Scientist: The target is an AlpA family phage regulatory protein from Burkholderiaceae: MEHQTNAVALHRLPYVCQLTGLRKSTIYSMMRNGEFPRPVQIGRRAVAWRQGDLDAWICTRRPAALPAANALGRRLARNGAVSTENQ

The starting nanobody is: QVQLVQSGGGLVQAGGSLRLSCAASVRLSSINVMGWYRQAPGKQRELVADITSSGNTYYADSGKGRFTISRDNAKNTVYLQMNRLKPEDTAVYYCHAGKFTAYFEPAWGQGTQVTVSS

A model of the two together, with the target as the first chain:
């Protein structure tokens, strides 16, 4: 089964937060630092992100550094789940 | 378009060090990520290291602990310091720059040969 991303699709902020797992404040902080794609204006007070720009950003994501084995083990045991993504 | 000019490289004995430089034709703040790939004969081009506009760095396992990437915004230049070089590091090293937009084709430098003799 093939899945094609529509590179010209536009997404409002709530979807972008869901798609990336980032909070609104993080997205805006990252944009100010040049670390996240800028949106396009779609109305007088409305912005949205192109899927293609989000894809370009996603392609630059790198594997997270693994914490030291004892530190990771403590986090897994304490929380019952892995919480190392989205750093 | 962004132009990248590389310098550095050359022949070095195993255990030696080299520093690669990559100067951009634009301010580094207008580029989201810069770094180096390398390609040895008969192998695919592979990422070595990159650095984002905010200074976040990534190192591939092949150079982790031996290579350091840094940036100098005043000179519009990114550096790759390579220490404790091994013959396996022999390759053509290409500087790379990208933006977070589908409409920007990544920029590449001309390539710099690094040769590490045993």
């Amino acid at each position: 089964m093939e899945h094609q991303t529509n590179a010209v699709a536009l997404h409002r902020l709530p979807y972008v937060c869901q798609l990336t797992g980032l909070r609104k404040s993080t997205i805006y902080s990252m944009m100010r630092n040049g670390e996240f794609p800028r949106p396009v204006q779609i109305g007088r007070r409305a912005v949205a992100w192109r899927q293609g720009d989000l894809d370009a950003w996603i392609c630059t994501r790198r594997p997270a550094a693994l914490p030291a084995a004892n530190a990771l083990g403590r986090r897994l045991a304490r929380n019952g789940a892995v919480s190392t993504e989205n750093q | 378009q962004v132009q990248l000019v590389q310098s550095g490289g050359g022949l070095v004995q195993a255990g030696g060090s080299l520093r690669l430089s990559c100067a951009a034709s634009v301010r580094l703040s207008s580029i989201n990520v810069m770094g180096w790939y390398r390609q040895a004969p008969g192998k695919q081009r592979e990422l070595v290291a990159d650095i984002t506009s905010s200074g976040n760095t990534y190192y591939a396992d092949s150079g982790k602990g031996r290579f350091t990437i840094s940036r100098d915004n005043a000179k519009n230049t990114v550096y790759l310091q390579m220490n404790r070089l091994k013959p396996e590091d022999t390759a053509v090293y290409y500087c790379h720059a990208g933006k977070f937009t589908a409409y920007f084709e990544p920029a590449w430098g001309q390539g710099t040969q690094v040769t590490v003799s045993s």

Colleague: Every structure and every verdict on binding here comes from prediction, not measurement.

Scientist: Numbering each chain sequentially, what does A102W in the binder's CDR3 do?

Colleague: Predicted binding is reduced. Ala102 rests against the target's Gly52, and its backbone hydrogen-bonds to target Asp53. With the much larger tryptophan, the complex cannot be modelled reliably, so the cause is unclear. The starting design remains the template, our best so far.

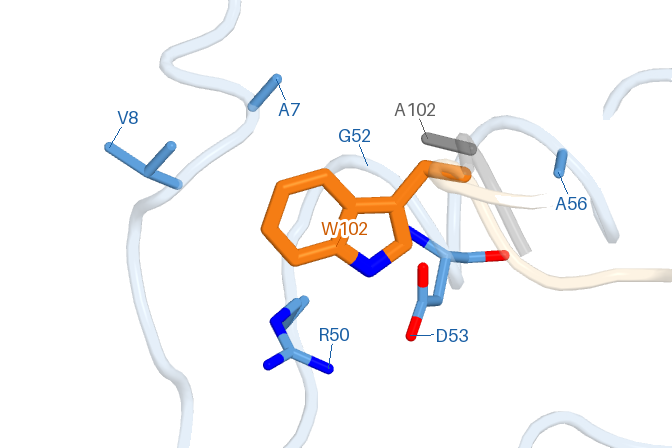
A102W overlaid on the earlier pose, with the old side chain gray, the new one orange and target residues including Arg50, Gly52 and Asp53 blue. Dashes in these pictures mark polar contacts in a single prediction; the text counts only contacts that most of the models share.

Scientist: What about N32Y/V33K/K99T?

Colleague: That variant is inferior by the score. In CDR1, Asn32 hydrogen-bonds to the backbone of target Gly34, and Val33 grazes target Thr60. In CDR3, Lys99 just reaches target Ala56. The variant has no dependable pose, and none of its mutations can be singled out.

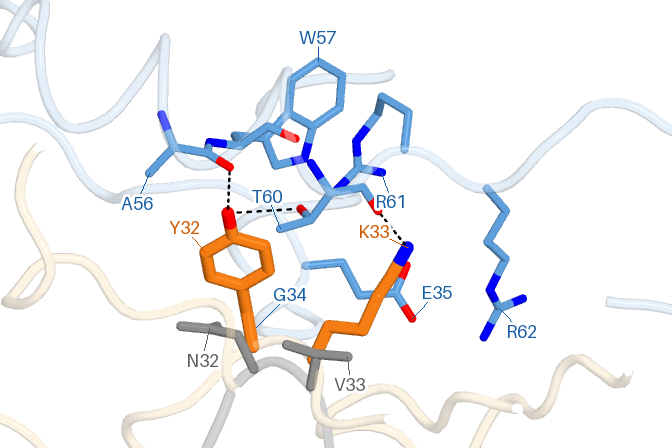
N32Y/V33K, with target residues including Gly34, Glu35 and Thr60.

Scientist: And K99N alone?

Colleague: Predicted affinity decreases. A short, neutral amide replaces the long, charged Lys99, and the binder's placement becomes uncertain. The lysine's marginal contact with target Ala56 does little to explain this.

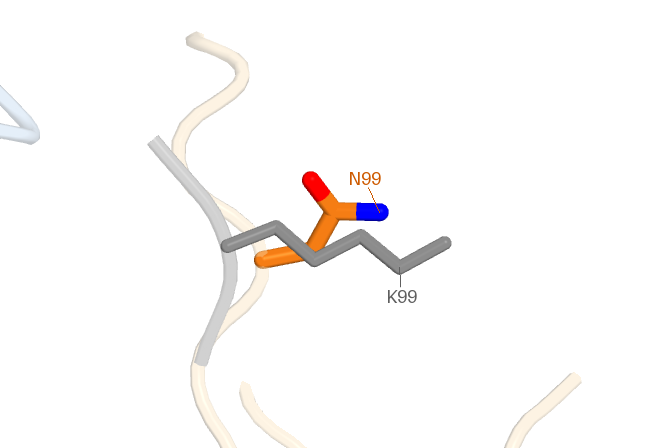
K99N overlaid on the earlier pose, with no target residue close enough to draw.

Scientist: How does S53T/Y58I/F100Y fare?

Colleague: It is predicted to bind more weakly. In CDR2, Ser53 hydrogen-bonds to the target backbone at Asn33 and Gly34, while Tyr58 lies against target Arg62 and Pro63. In CDR3, Phe100 nestles among target Glu35, Phe36, Pro37, Trp57 and Thr60. This step adds a methyl at the first site, removes a ring at the second and adds a hydroxyl at the third. Without a reliable pose, we cannot tell which matters.

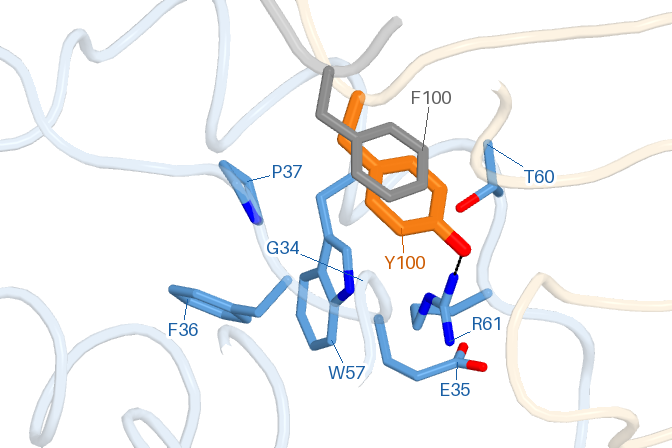
F100Y, with target residues including Phe36, Pro37 and Trp57.

Scientist: What happens with S53K?

Colleague: Predicted binding is reduced. Lysine replaces the small hydroxyl-bearing residue that bonds to the backbone of target Asn33 and Gly34. A long side chain may fit poorly so near that loop, though there is no trustworthy pose to confirm it.

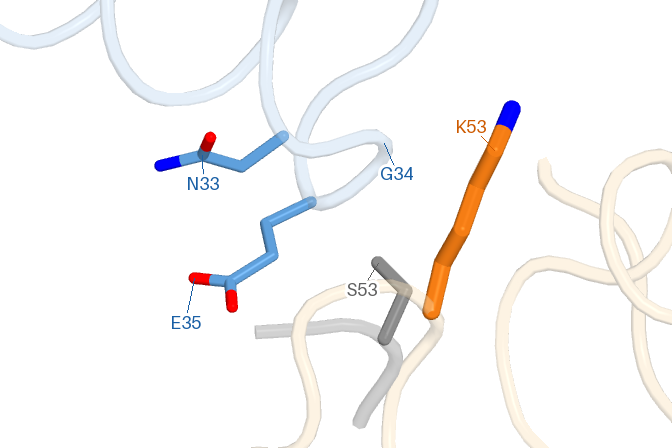
S53K beside target Asn33, Gly34 and Glu35.

Scientist: And G55S, also in CDR2?

Colleague: Predicted binding is essentially unchanged. Glycine and serine both only brush target Glu35, so the added hydroxyl seems to find no useful partner. The template keeps Gly55.

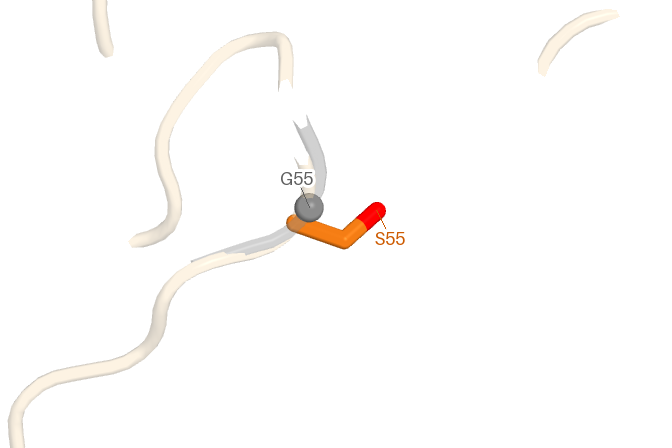
G55S, with no target residue close enough to draw.

Scientist: What does F100L/A102S/Y103N do to CDR3?

Colleague: The result is inferior by the score. It removes the ring of Phe100 from the target patch around Phe36 and Trp57, puts a polar serine where Ala102 meets target Gly52, and removes the Tyr103 ring that leans on target Arg50. Losing aromatic surface may be costly, but the new binding geometry is unresolved.

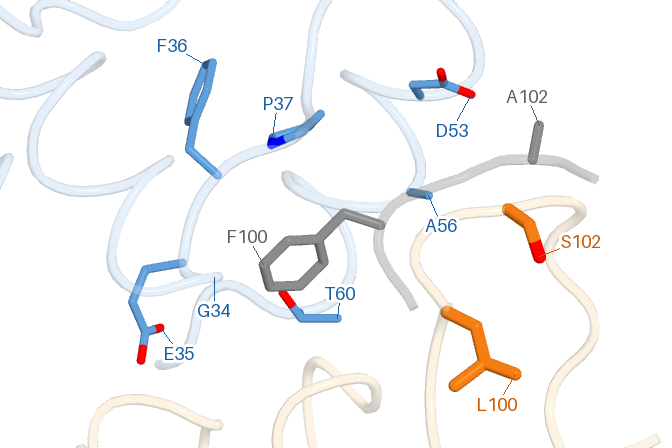
F100L/A102S overlaid on the earlier pose, with target residues including Phe36, Pro37 and Asp53.

Scientist: What about K99F?

Colleague: Predicted affinity increases, and this becomes the template. Like the lysine, Phe99 only skims target Ala56, though it now also grazes Trp57 and Thr60. Elsewhere, binder Val33 settles against target Thr60, while target Arg62 gains packing from binder Asp50 and a hydrogen bond from the backbone of binder Asn56. Binder Asn32 and Ser53 lose their bonds to the target backbone. Since asparagine at 99 had the opposite effect, a hydrophobic ring may help, perhaps by adjusting how the loops sit.

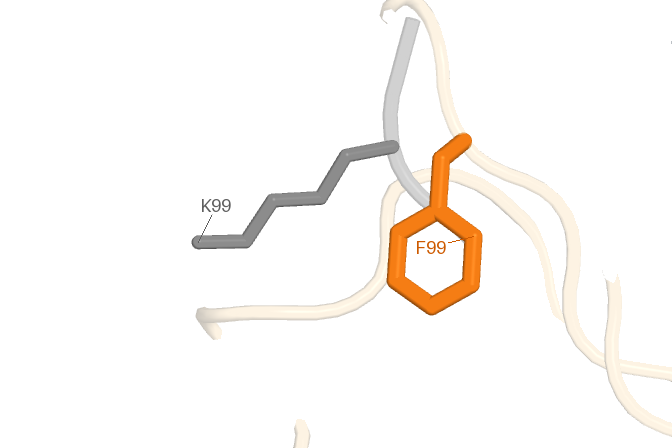
K99F, with no target residue close enough to draw.

Scientist: On that template, how does D50T/N56S/F100W fare?

Colleague: It is predicted to bind far more weakly. In CDR2, Asp50 forms a salt bridge with target Arg62, and Asn56 hydrogen-bonds to the same arginine. Threonine removes the charge and serine shortens the reach, while tryptophan enlarges the ring facing target Phe36 and Trp57. Disrupting the arginine's partners is a plausible cause, but the mutations come together and yield no reliable pose.

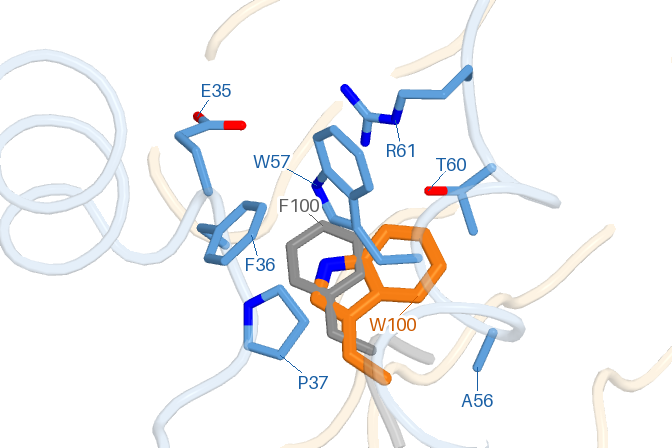
F100W overlaid on the earlier pose, with target residues including Phe36, Trp57 and Thr60.

Scientist: And N32L/S53I/Y58W?

Colleague: Predicted affinity decreases sharply. Binder Asn32 and Ser53, now only at the fringe of target Gly34, become hydrophobic, and the ring against target Arg62 and Pro63 grows. Nonpolar side chains may suit the backbone around Gly34 poorly, but the model is too uncertain to assign blame.

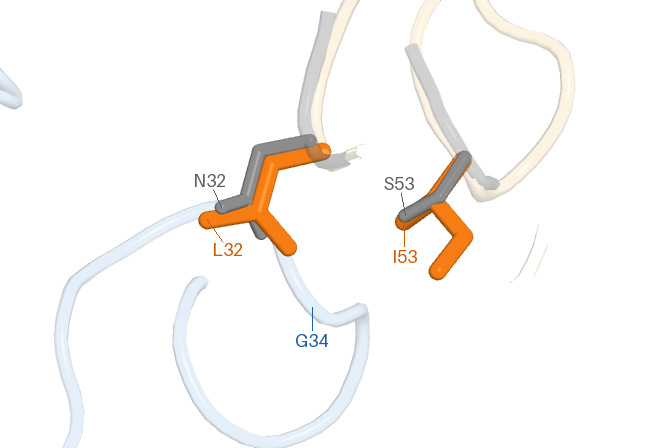
N32L/S53I overlaid on the earlier pose, near target Gly34.

Scientist: What does T101S do?

Colleague: Predicted binding is reduced. Thr101 in CDR3 hydrogen-bonds to target Asp53, whereas serine only brushes Asp53 and Ala56. Both carry a hydroxyl, so threonine's methyl may help orient it in this template. Binder Tyr103 gains packing against target Arg50, apparently without making up the loss.

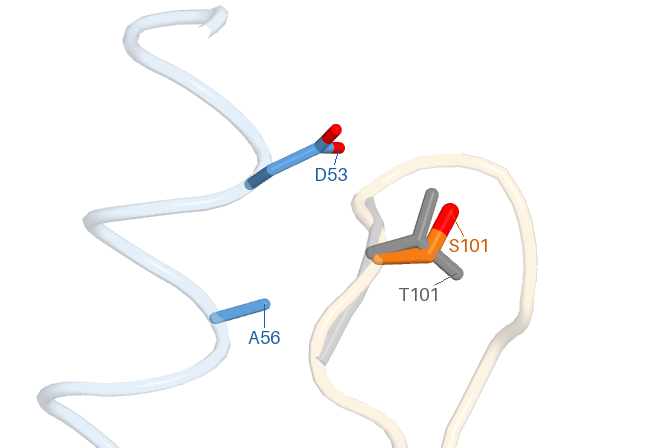
T101S beside target Asp53 and Ala56.

Scientist: What about Y58W/F100W/A102W?

Colleague: This design is superior by the score and becomes the template. Binder Trp58 keeps the packing against target Arg62 and Pro63 and adds a hydrogen bond to the Pro63 backbone. Trp100 still covers target Glu35, Phe36, Pro37 and Trp57, adds Ala56, and now hydrogen-bonds to Thr60. Trp102 retains alanine's contacts with target Gly52 and Asp53 while reaching Ala7, Val8 and Arg50. Tryptophan's broad face and NH donor suit such mixed surfaces.

In exchange, binder Asp50 loses its packing and Asn56 its backbone bond with target Arg62, and Thr101 loses its bond to target Asp53. Each tryptophan has already appeared in an inferior variant, A102W on its own, so their value seems to depend on the surrounding sequence.

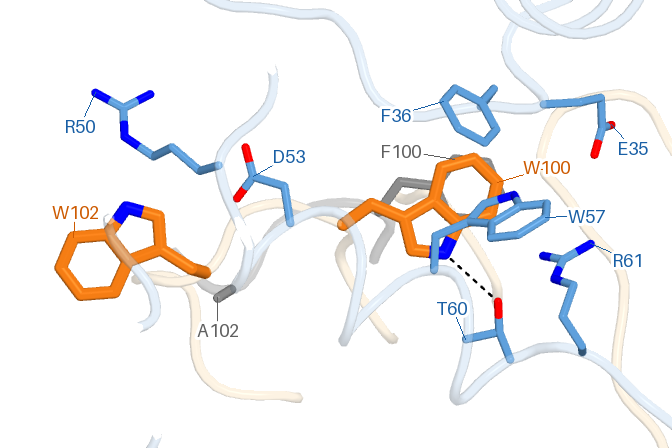
F100W/A102W, with target residues including Phe36, Arg50, Asp53 and Thr60.

Scientist: From there, what happens with W58Y/T101S/W102S?

Colleague: Predicted affinity decreases. Tyr58 preserves the packing but lacks the bond to target Pro63, and position 101 stays marginal to target Asp53. Ser102 keeps its backbone bond to Asp53 but gives up target Ala7, Val8, Arg50 and Gly52. The losses at 58 and 102 could both contribute.

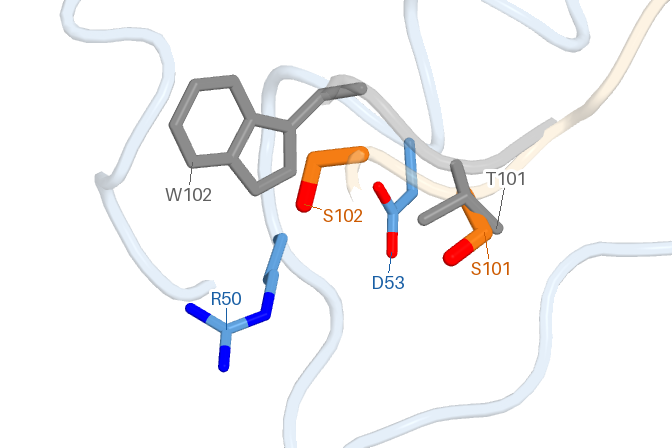
W102S/T101S near target Arg50 and Asp53, with the old binder overlaid on the new pose.

Scientist: And T101S alone on this template?

Colleague: Predicted binding is about the same. Serine lightly touches target Gly52, Asp53 and Ala56, and binder Trp102 slips off target Ala7. Here Thr101 has no hydrogen bond to Asp53 to lose, which may be why the mutation is now tolerated. The template keeps threonine.

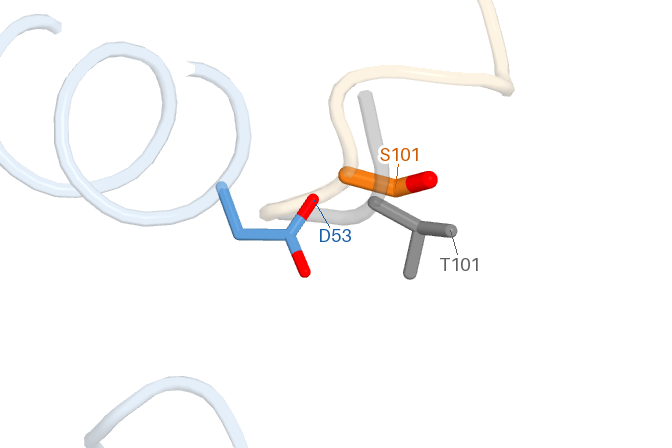
T101S beside target Asp53.

Scientist: What does W100F do?

Colleague: The variant is predicted to bind more weakly. Phenylalanine occupies much the same patch, but loses the packing against target Ala56 and touches Thr60 without a hydrogen bond. This isolates a benefit of Trp100, probably from its larger ring, its NH or both.

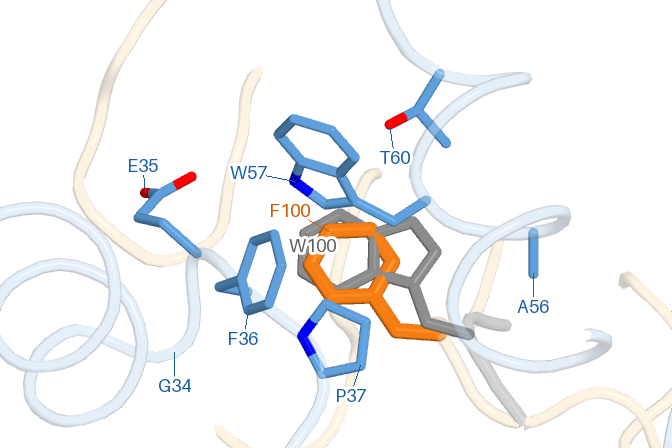
W100F, with target residues including Ala56, Trp57 and Thr60.

Scientist: And W100Y?

Colleague: It is inferior by the score. Tyrosine hydrogen-bonds to target Arg61, and binder Thr101 regains its bond to target Asp53. Like phenylalanine, however, it lacks the Ala56 packing and the Thr60 bond. Polar contacts elsewhere apparently do not replace tryptophan's fit, so Trp100 stays.

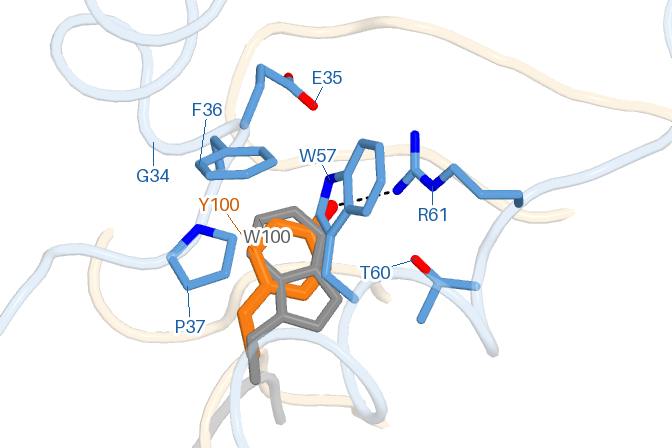
W100Y, with target residues including Trp57, Thr60 and Arg61.

Scientist: How does S54G in CDR2 fare?

Colleague: Predicted binding is greatly improved, making this the template. Ser54 lies against target Glu35 and hydrogen-bonds to it, whereas glycine only skims Asn33, Gly34 and Glu35. The contacts do not explain the gain. Glycine's backbone freedom might relieve strain in the loop, but that is conjecture.

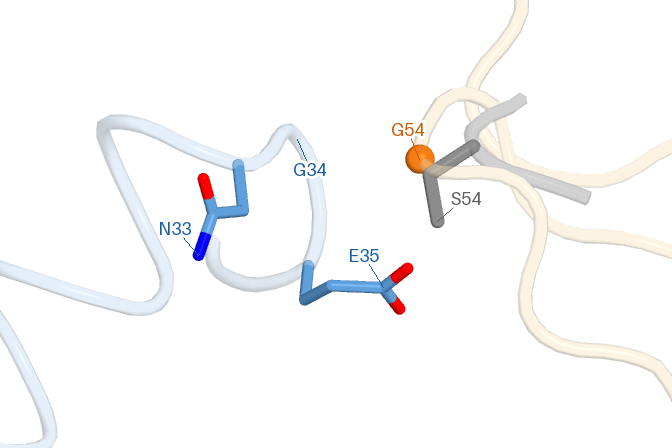
S54G beside target Asn33, Gly34 and Glu35.

Scientist: What about G54S/T101S/W102S?

Colleague: Predicted affinity decreases steeply. Ser54 recovers its contacts with target Glu35, and Ser101 merely grazes target Asp53. Ser102 adds a side-chain hydrogen bond to Asp53 but loses the packing against target Ala7, Val8, Arg50 and Gly52. Undoing Gly54 probably contributes, and the missing tryptophan may add to the cost.

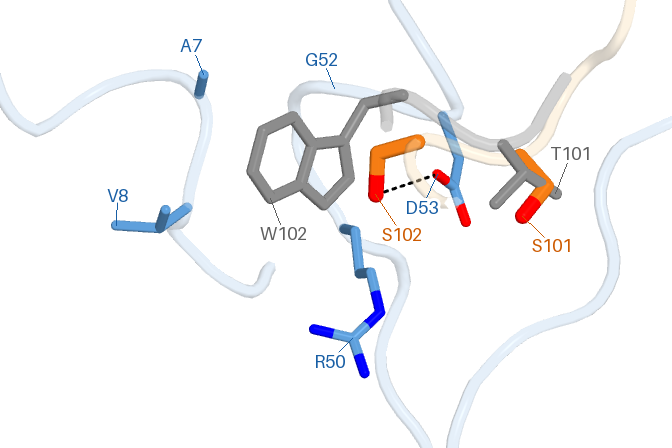
W102S/T101S, with target Ala7, Val8, Arg50, Gly52 and Asp53.

Scientist: Which design is best overall?

Colleague: The one carrying S54G/Y58W/K99F/F100W/A102W. It is far superior to the start by the score, and its interface is predicted with confidence: QVQLVQSGGGLVQAGGSLRLSCAASVRLSSINVMGWYRQAPGKQRELVADITSGGNTWYADSGKGRFTISRDNAKNTVYLQMNRLKPEDTAVYYCHAGFWTWYFEPAWGQGTQVTVSS

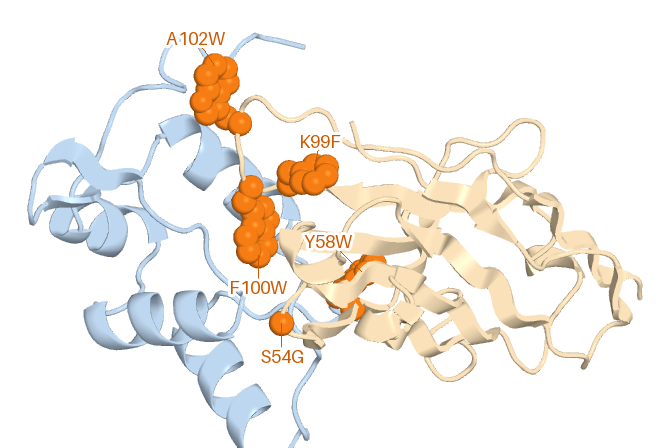
The whole final complex, with the target pale blue, the binder pale orange and side chains that differ from the start as orange spheres.

Scientist: So what does this target want from a binder?

Colleague: The predictions favor tryptophan at three binder positions: 58 against target Arg62 and Pro63, 100 in the patch around target Phe36, Trp57 and Thr60, and 102 across target Ala7, Val8, Arg50 and Gly52. Only the benefit at 100 is shown in isolation. They also favor phenylalanine at 99 and glycine at 54, although neither makes much direct contact.

Around these, the best model keeps the acidic Asp50 and hydrophobic framework Leu47 against target Arg62, and Val33 against target Thr60. Binder Thr52 and Asn56 meet target Glu35, and the small, polar Ser53 bonds to the backbone of target Gly34.

The predictions argue against smaller rings at 100 once the tryptophans are in place, lysine at 53 and asparagine at 99. On the weaker evidence of combined mutations, they also discourage serine at 102, removing the charge at 50 and making 32 and 53 hydrophobic. Serine at 101 is tolerated in one template and costly in another, so the predictions favor keeping threonine there.